# Mutational analysis of a minibinder against a Dictyostelium CENP-V/GFA domain-containing protein

The target was a CENP-V/GFA domain-containing protein from Dictyostelium.

Target sequence: MEINENTKEFFGSCHCGNVRFHCKLETELLNTETLRCNCSYCLKVRFWEIIVCPKDFKLLKGENDQGNYLNGSKVNDNYFCKGCGVNTYSLIKMEGVPNAPFYAVNVTTIEGITHEQLSKLKITFLDGATDNWQNEPKYHSHI

Starting binder sequence: NKKNSKRSAAQYVLAILIVMLRRMVRKAKRKGAGKKPIRIIRRLMRMLQKALKNGKGMTAKELRKKYRSPFKEAAKALQ

Backbone model:
């Protein structure tokens, strides 16, 4: 499926194809805010994320082909493909918050998106390394 | 520091909630929502932004307790 300025949904997959999913968005994909955090986990896996509501995410393939890493905070279930190692998406859990858990989907797993389109996505950088979440980190070109 | 880890995790979720509320306002405006629903959502956004600024943040339990009513009001306004 080709991605264009009107696209509001996408398929995603790991590198080997064992894990595949579908996501819907309320706005156009190419105009939807994406996130990168400099926290230890996100930095090590190079996690570039787009947030998807639970009702808009559907796993299509690979339920049993995924590993799960709970980071130290135990807020996130961070999934990865056991076959190729790609970190496909995470569940961001917070008990009692409406519309949680959210899916943080790895932007680079989006099928049909071009390098040009990726380069133009809006990125909001979060400073989790210093617990300064309200301000963009001083350094972010390496994220 | 395990206490700071719980608070940092809560702040990460707060940041995501602010992003999602921003997306909800954008969608509501494009659909022609009245001023009142948008004002309610923006008030909640400002409350969450203020919570982020306090430096230590809140645990998930503290967030749920403090913001339960504002979240319910916001959800109703979007219907």
């Amino acid at each position: 499926m080709e991605i264009n300025e009107n696209t509001k949904e996408f398929f995603g997959s790991c590198h080997c194809g064992n894990v595949r999913f579908h996501c819907k968005l309320e706005t156009e994909l190419l105009n939807t805010e994406t996130l990168r955090c400099n926290c230890s986990y996100c930095l090590k896996v190079r996690f570039w994320e787009i947030i998807v509501c639970p009702k808009d995410f559907k796993l299509l393939k690979g339920e049993n082909d995924q590993g799960n890493y709970l980071n130290g905070s135990k807020v996130n279930d961070n999934y990865f493909c056991k076959g190729c190692g790609v970190n496909t998406y995470s569940l961001i859990k917070m008990e009692g918050v409406p519309n949680a858990p959210f899916y943080a989907v790895n932007v680079t797993t989006i099928e049909g998106i071009t390098h040009e389109q990726l380069s133009k996505l809006k990125i909001t950088f979060l400073d989790g390394a210093t617990d300064n979440w309200q301000n963009e980190p001083k350094y972010h070109s390496h994220i | 520091n395990k206490k700071n880890s719980k608070r940092s995790a809560a702040q990460y979720v707060l940041a995501i909630l602010i992003v999602m509320l921003r997306r909800m306002v954008r969608k509501a405006k494009r659909k022609g929502a009245g001023k009142k629903p948008i004002r309610i959502i923006r008030r909640l956004m400002r409350m969450l932004q203020k919570a982020l600024k306090n430096g230590k943040g809140m645990t998930a339990k503290e967030l749920r307790k403090k913001y339960r009513s504002p979240f319910k009001e916001a959800a109703k306004a979007l219907q």

All structures and mutational effects described here were predicted by computation, not measured.

## Polar contacts around the interface

Round 1 introduced R22Q in the binder's first helix, where the arginine formed a salt bridge with target E33. Predicted binding was weaker. The glutamine made no stable contact, the binder shifted, and contacts with target D131 and L126 were lost. The charge pair probably helped hold the helix in place.

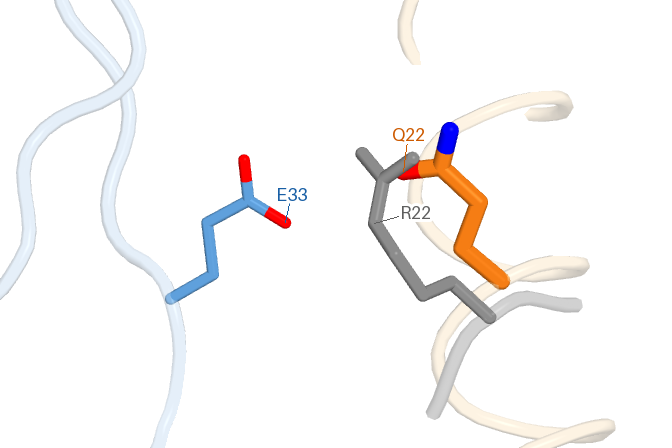
R22Q beside target E33, with the old side chain in gray, the new one in orange and target residues in blue. In every panel, a dashed line is a polar contact in that particular model; the text counts only contacts that most of the models share.

In round 2, Q11I replaced a first-helix glutamine that lay against target W133. The mutation was predicted to be strongly deleterious. No reliable binding arrangement emerged, leaving the cause unclear.

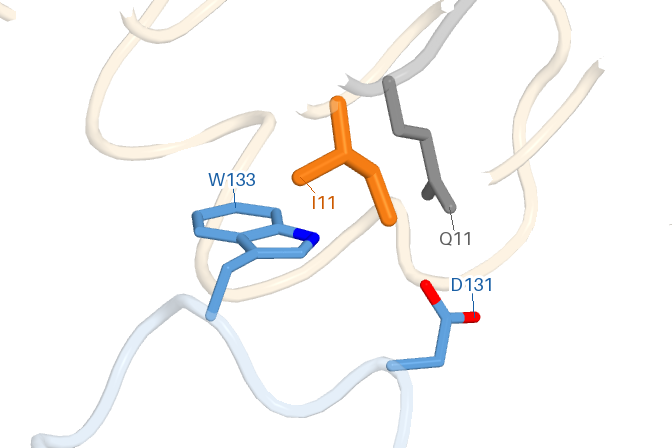
Q11I with target D131 and W133.

Round 3 combined R23N in the first helix with R64M in the third. Binder R23 touched target T32, formed a salt bridge with E26 and hydrogen-bonded to the I51 backbone, while binder R64 contacted target G96 and the E95 backbone. The pair was predicted to be neutral and was not retained. N23 kept the T32 contact and bonded to the target's E33 backbone, and M64 met target M94 and V97. Gains and losses may have cancelled.

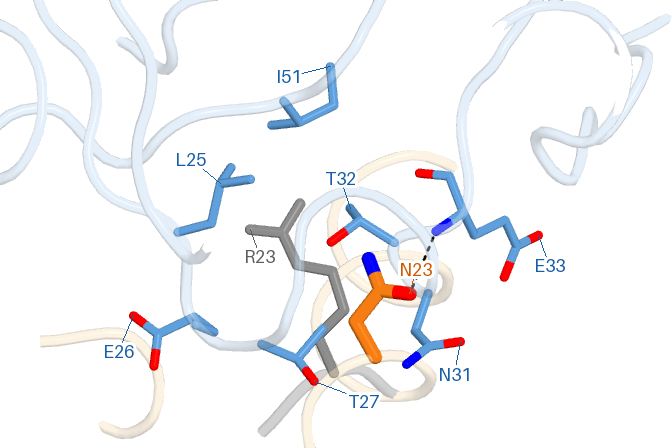
R23N with target E26, T32, E33 and I51.

Round 4 paired R23K, at the same arginine, with L63W, at a third-helix leucine that only grazed target M94. This was a much poorer predicted binder. It could not be placed reliably on the target, and neither mutation could be blamed individually.

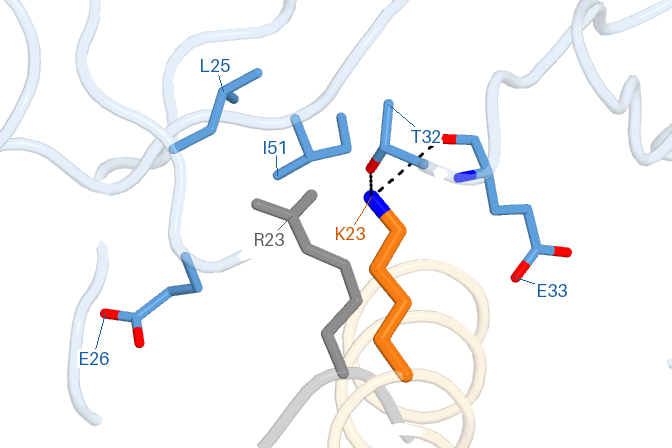
R23K with target E26, T32, E33 and I51.

Binder K53, in the second helix, rested against target Q134 and became threonine in round 5. K53T weakened predicted binding. The threonine had no lasting contact, probably because it was too short, and first-helix contacts with target D131, L126 and F102 also disappeared.

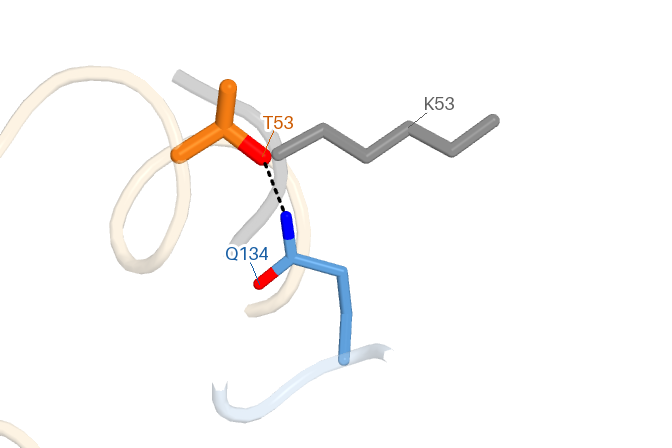
K53T beside target Q134.

## The target-facing side of the first helix

Round 6 tested A9F at an alanine that touched target V75. The change was predicted to be neutral and was not kept. The ring additionally reached target N76, I92, K93 and M94, so there appeared to be room for it, but the extra contact brought no advantage.

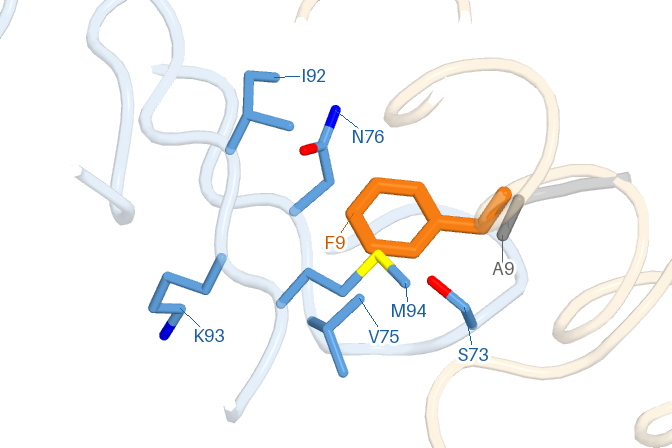
A9F among target V75, N76, I92, K93 and M94.

Round 7 made I16W and R64N together. Binder I16 sat in a hydrophobic patch formed by target I51, I92 and F102, and binder R64 still contacted target E95 and G96. Predicted binding was weaker. The binder adopted a different orientation, with W16 against target M94 and N64 against target Q134. Tryptophan may have been too large for the patch, although its effect was not isolated.

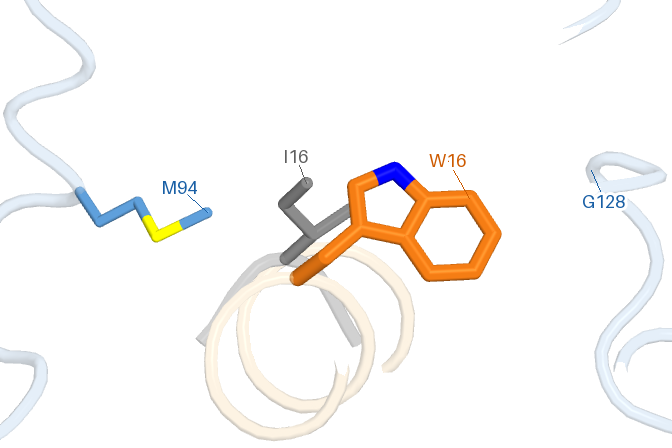
I16W with target M94 and G128, the old binder being overlaid on the new pose.

Round 8 combined Y12N and L17T. Binder Y12 hydrogen-bonded to target E49 and lay against I92, L126 and W133, while binder L17 touched target V97 and F102. The result was a poorer predicted binder. The binder shifted, N12 made only glancing contacts, and T17 kept V97 but lost F102. Removing two large, mostly nonpolar side chains probably reduced hydrophobic burial.

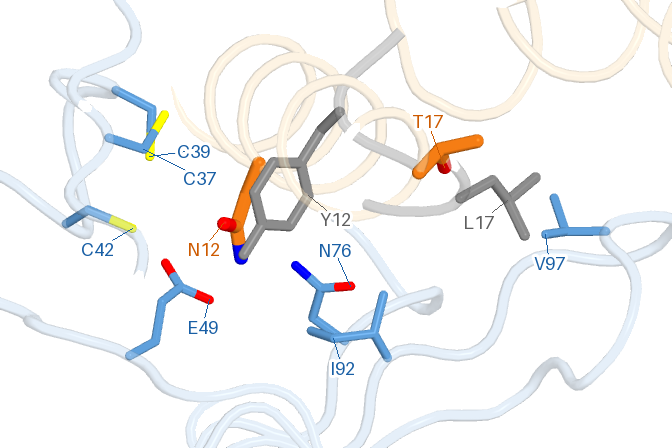
Y12N and L17T with target residues including E49, N76, I92 and V97.

In round 9, R23F replaced the arginine linked to target E26, T32 and I51. It was predicted to be deleterious. The ring touched target T32 and E33 but could form neither the salt bridge nor the backbone hydrogen bond. Asparagine had also lost the bridge in round 3, with no net cost alongside R64M, but it had found another backbone partner. Hydrogen bonding may therefore matter at this polar site.

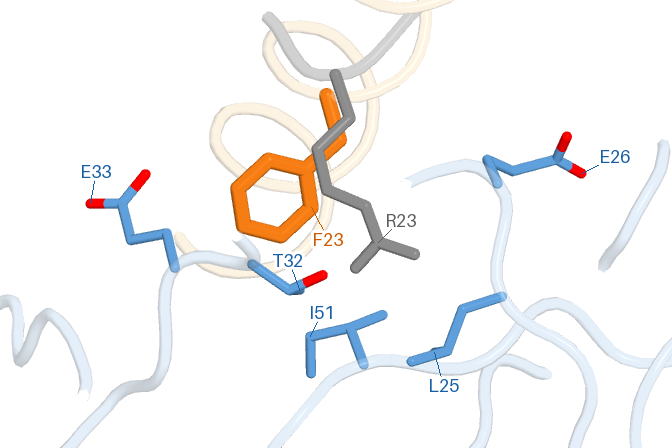
R23F with target E26, T32, E33 and I51.

Round 10 shortened the isoleucine in the target's I51, I92 and F102 patch with I16V. Predicted binding was essentially unchanged, and the baseline stood. Valine kept I51 and I92 but lost F102, suggesting that a slightly smaller branched residue sufficed.

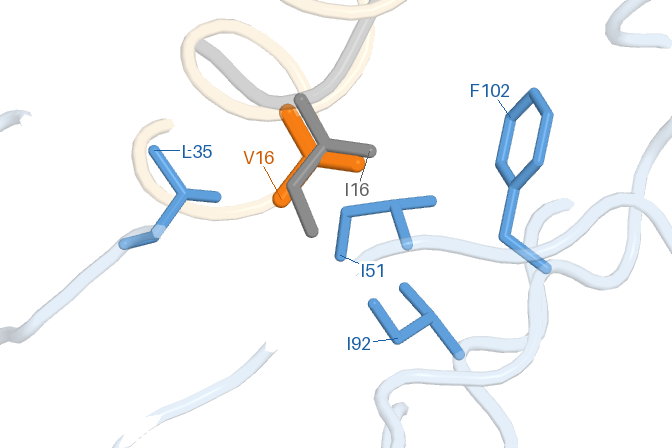
I16V with target L35, I51, I92 and F102.

Round 11 enlarged the same isoleucine with I16F. This was predicted to be neutral and was not adopted. The binder lay differently, with F16 only brushing target M94 and W133. Like tryptophan, phenylalanine did not occupy the original patch, so the result did not show that a ring fitted there.

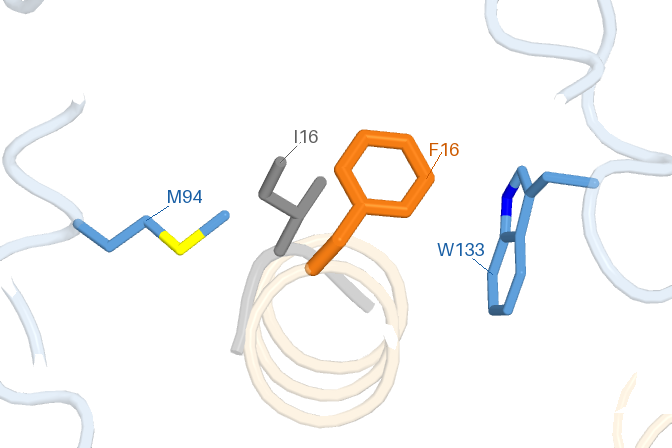
I16F with target M94 and W133, the old binder being overlaid on the new pose.

Round 12 introduced A15V at an alanine that touched target L126. The mutation was predicted to be beneficial and entered the baseline. Valine contacted both L126 and W133 of the target, probably filling nonpolar space that alanine left open. Third-helix contacts also rearranged, with binder R64 and F71 meeting target M94.

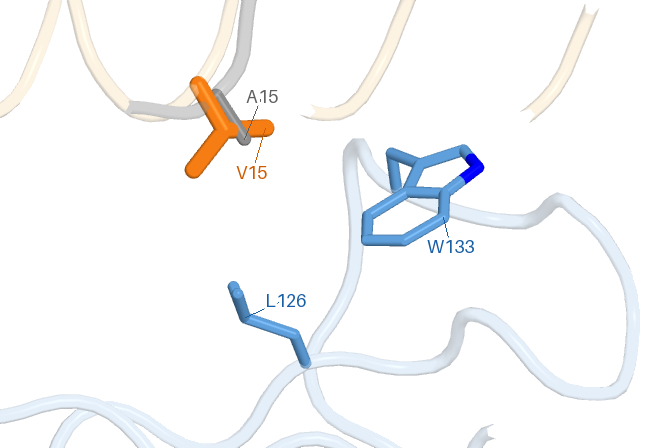
A15V with target L126 and W133.

## The third helix and the loop around target M94

Round 13 added R64M and A75I to the A15V baseline. Binder R64 touched target M94 and hydrogen-bonded to the E95 backbone, while binder A75 touched target P98 and bonded through its backbone to N99. Predicted binding was stronger, and both mutations were carried forward. M64 lay against target M94 and V97, a plausible match for its flexible nonpolar chain, whereas I75 had no persistent target contact. The contacts pointed to R64M, but neither mutation was tested alone.

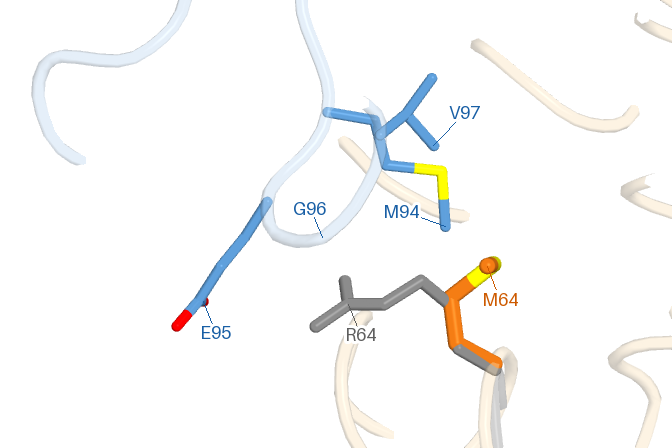
R64M with target M94, E95, G96 and V97.

## The first helix near target I51 and F102

Round 14 combined M20F and R22K. In the baseline, binder M20 touched target I51, and binder R22 paired with target E33. The combination was predicted to be deleterious. F20 contacted target I51, V52, C53 and F102, and K22 preserved the salt bridge, so the contacts did not explain the decline.

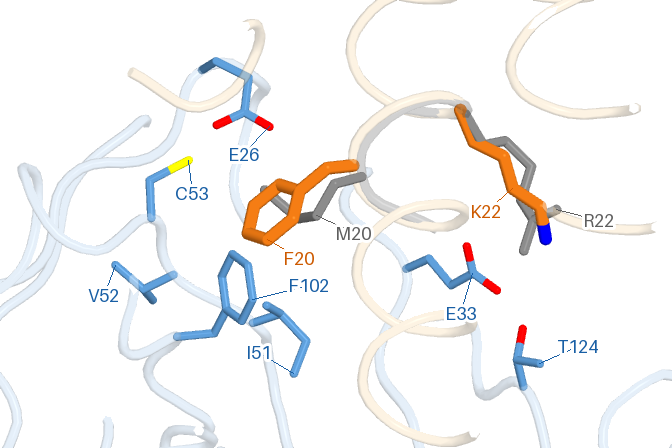
M20F and R22K with target E33, I51, V52, C53 and F102.

Round 15 paired M20F with V13L, at a valine resting on target M94. This variant was a poorer predicted binder than the baseline. L13 reached target M94 and F102, while F20 met C53 and F102 but left I51. Two enlarged side chains may have crowded the area around F102.

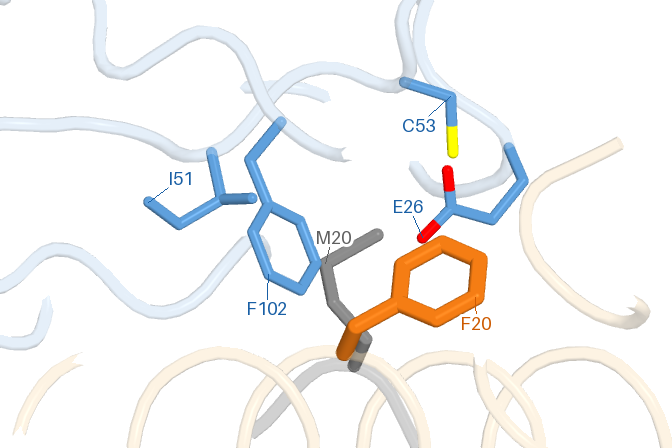
M20F with target E26, I51, C53 and F102.

In round 16, M20F accompanied K6M, at a lysine that touched target S73. Predicted binding was much weaker. M6 kept S73, F20 again exchanged target I51 for C53 and F102, and the third helix lost contacts with target M94 and F102. Every design containing M20F fared worse, suggesting that the rigid ring suited this site less well than methionine, although it was never tested alone.

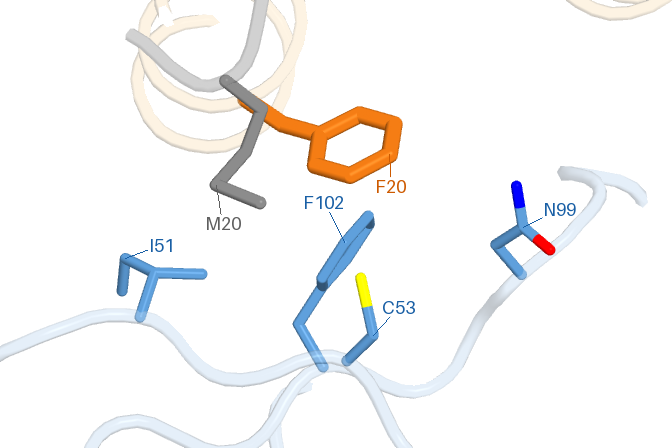
M20F with target I51, C53, N99 and F102.

## The resulting design and the target's preferences

The best design came from round 13 and carried A15V, R64M and A75I. It was a far better predicted binder than the starting design, and its interface was modelled with confidence.

Final binder sequence: NKKNSKRSAAQYVLVILIVMLRRMVRKAKRKGAGKKPIRIIRRLMRMLQKALKNGKGMTAKELMKKYRSPFKEAIKALQ

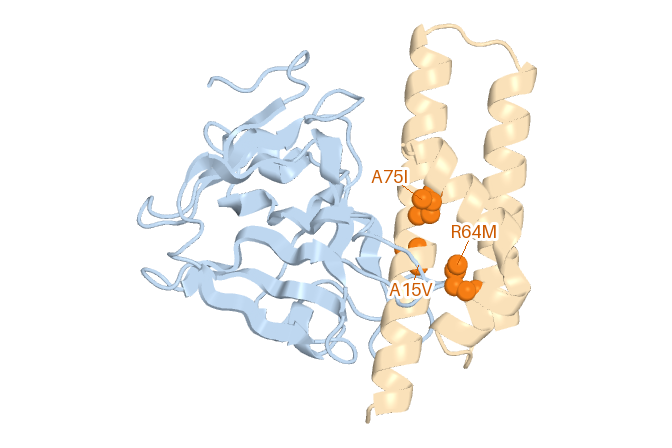
The whole final complex, with the target in pale blue, the binder in pale orange and the side chains that differ from the start as orange spheres.

The predictions favored a first helix presenting nonpolar side chains of moderate size: valine at binder position 15 against target L126 and W133, isoleucine or valine at 16 against I51 and I92, and probably methionine at 20 against I51. They supported keeping binder Y12, which combined burial with a hydrogen bond to target E49, and L17 beside target F102, though these were only changed together. In the third helix, they tentatively favored methionine at 64 against target M94 and V97.

Around this core, the predictions favored a positive charge at binder position 22 for target E33, a hydrogen-bonding residue such as arginine at 23 near target E26, glutamine at 11 beside target W133, and lysine at 53 beside target Q134. They argued against removing these polar side chains and against phenylalanine at 20 or 23. Aromatic rings at 16 came with a different binding orientation and no predicted gain, and added contact from a larger side chain did not by itself improve predicted binding.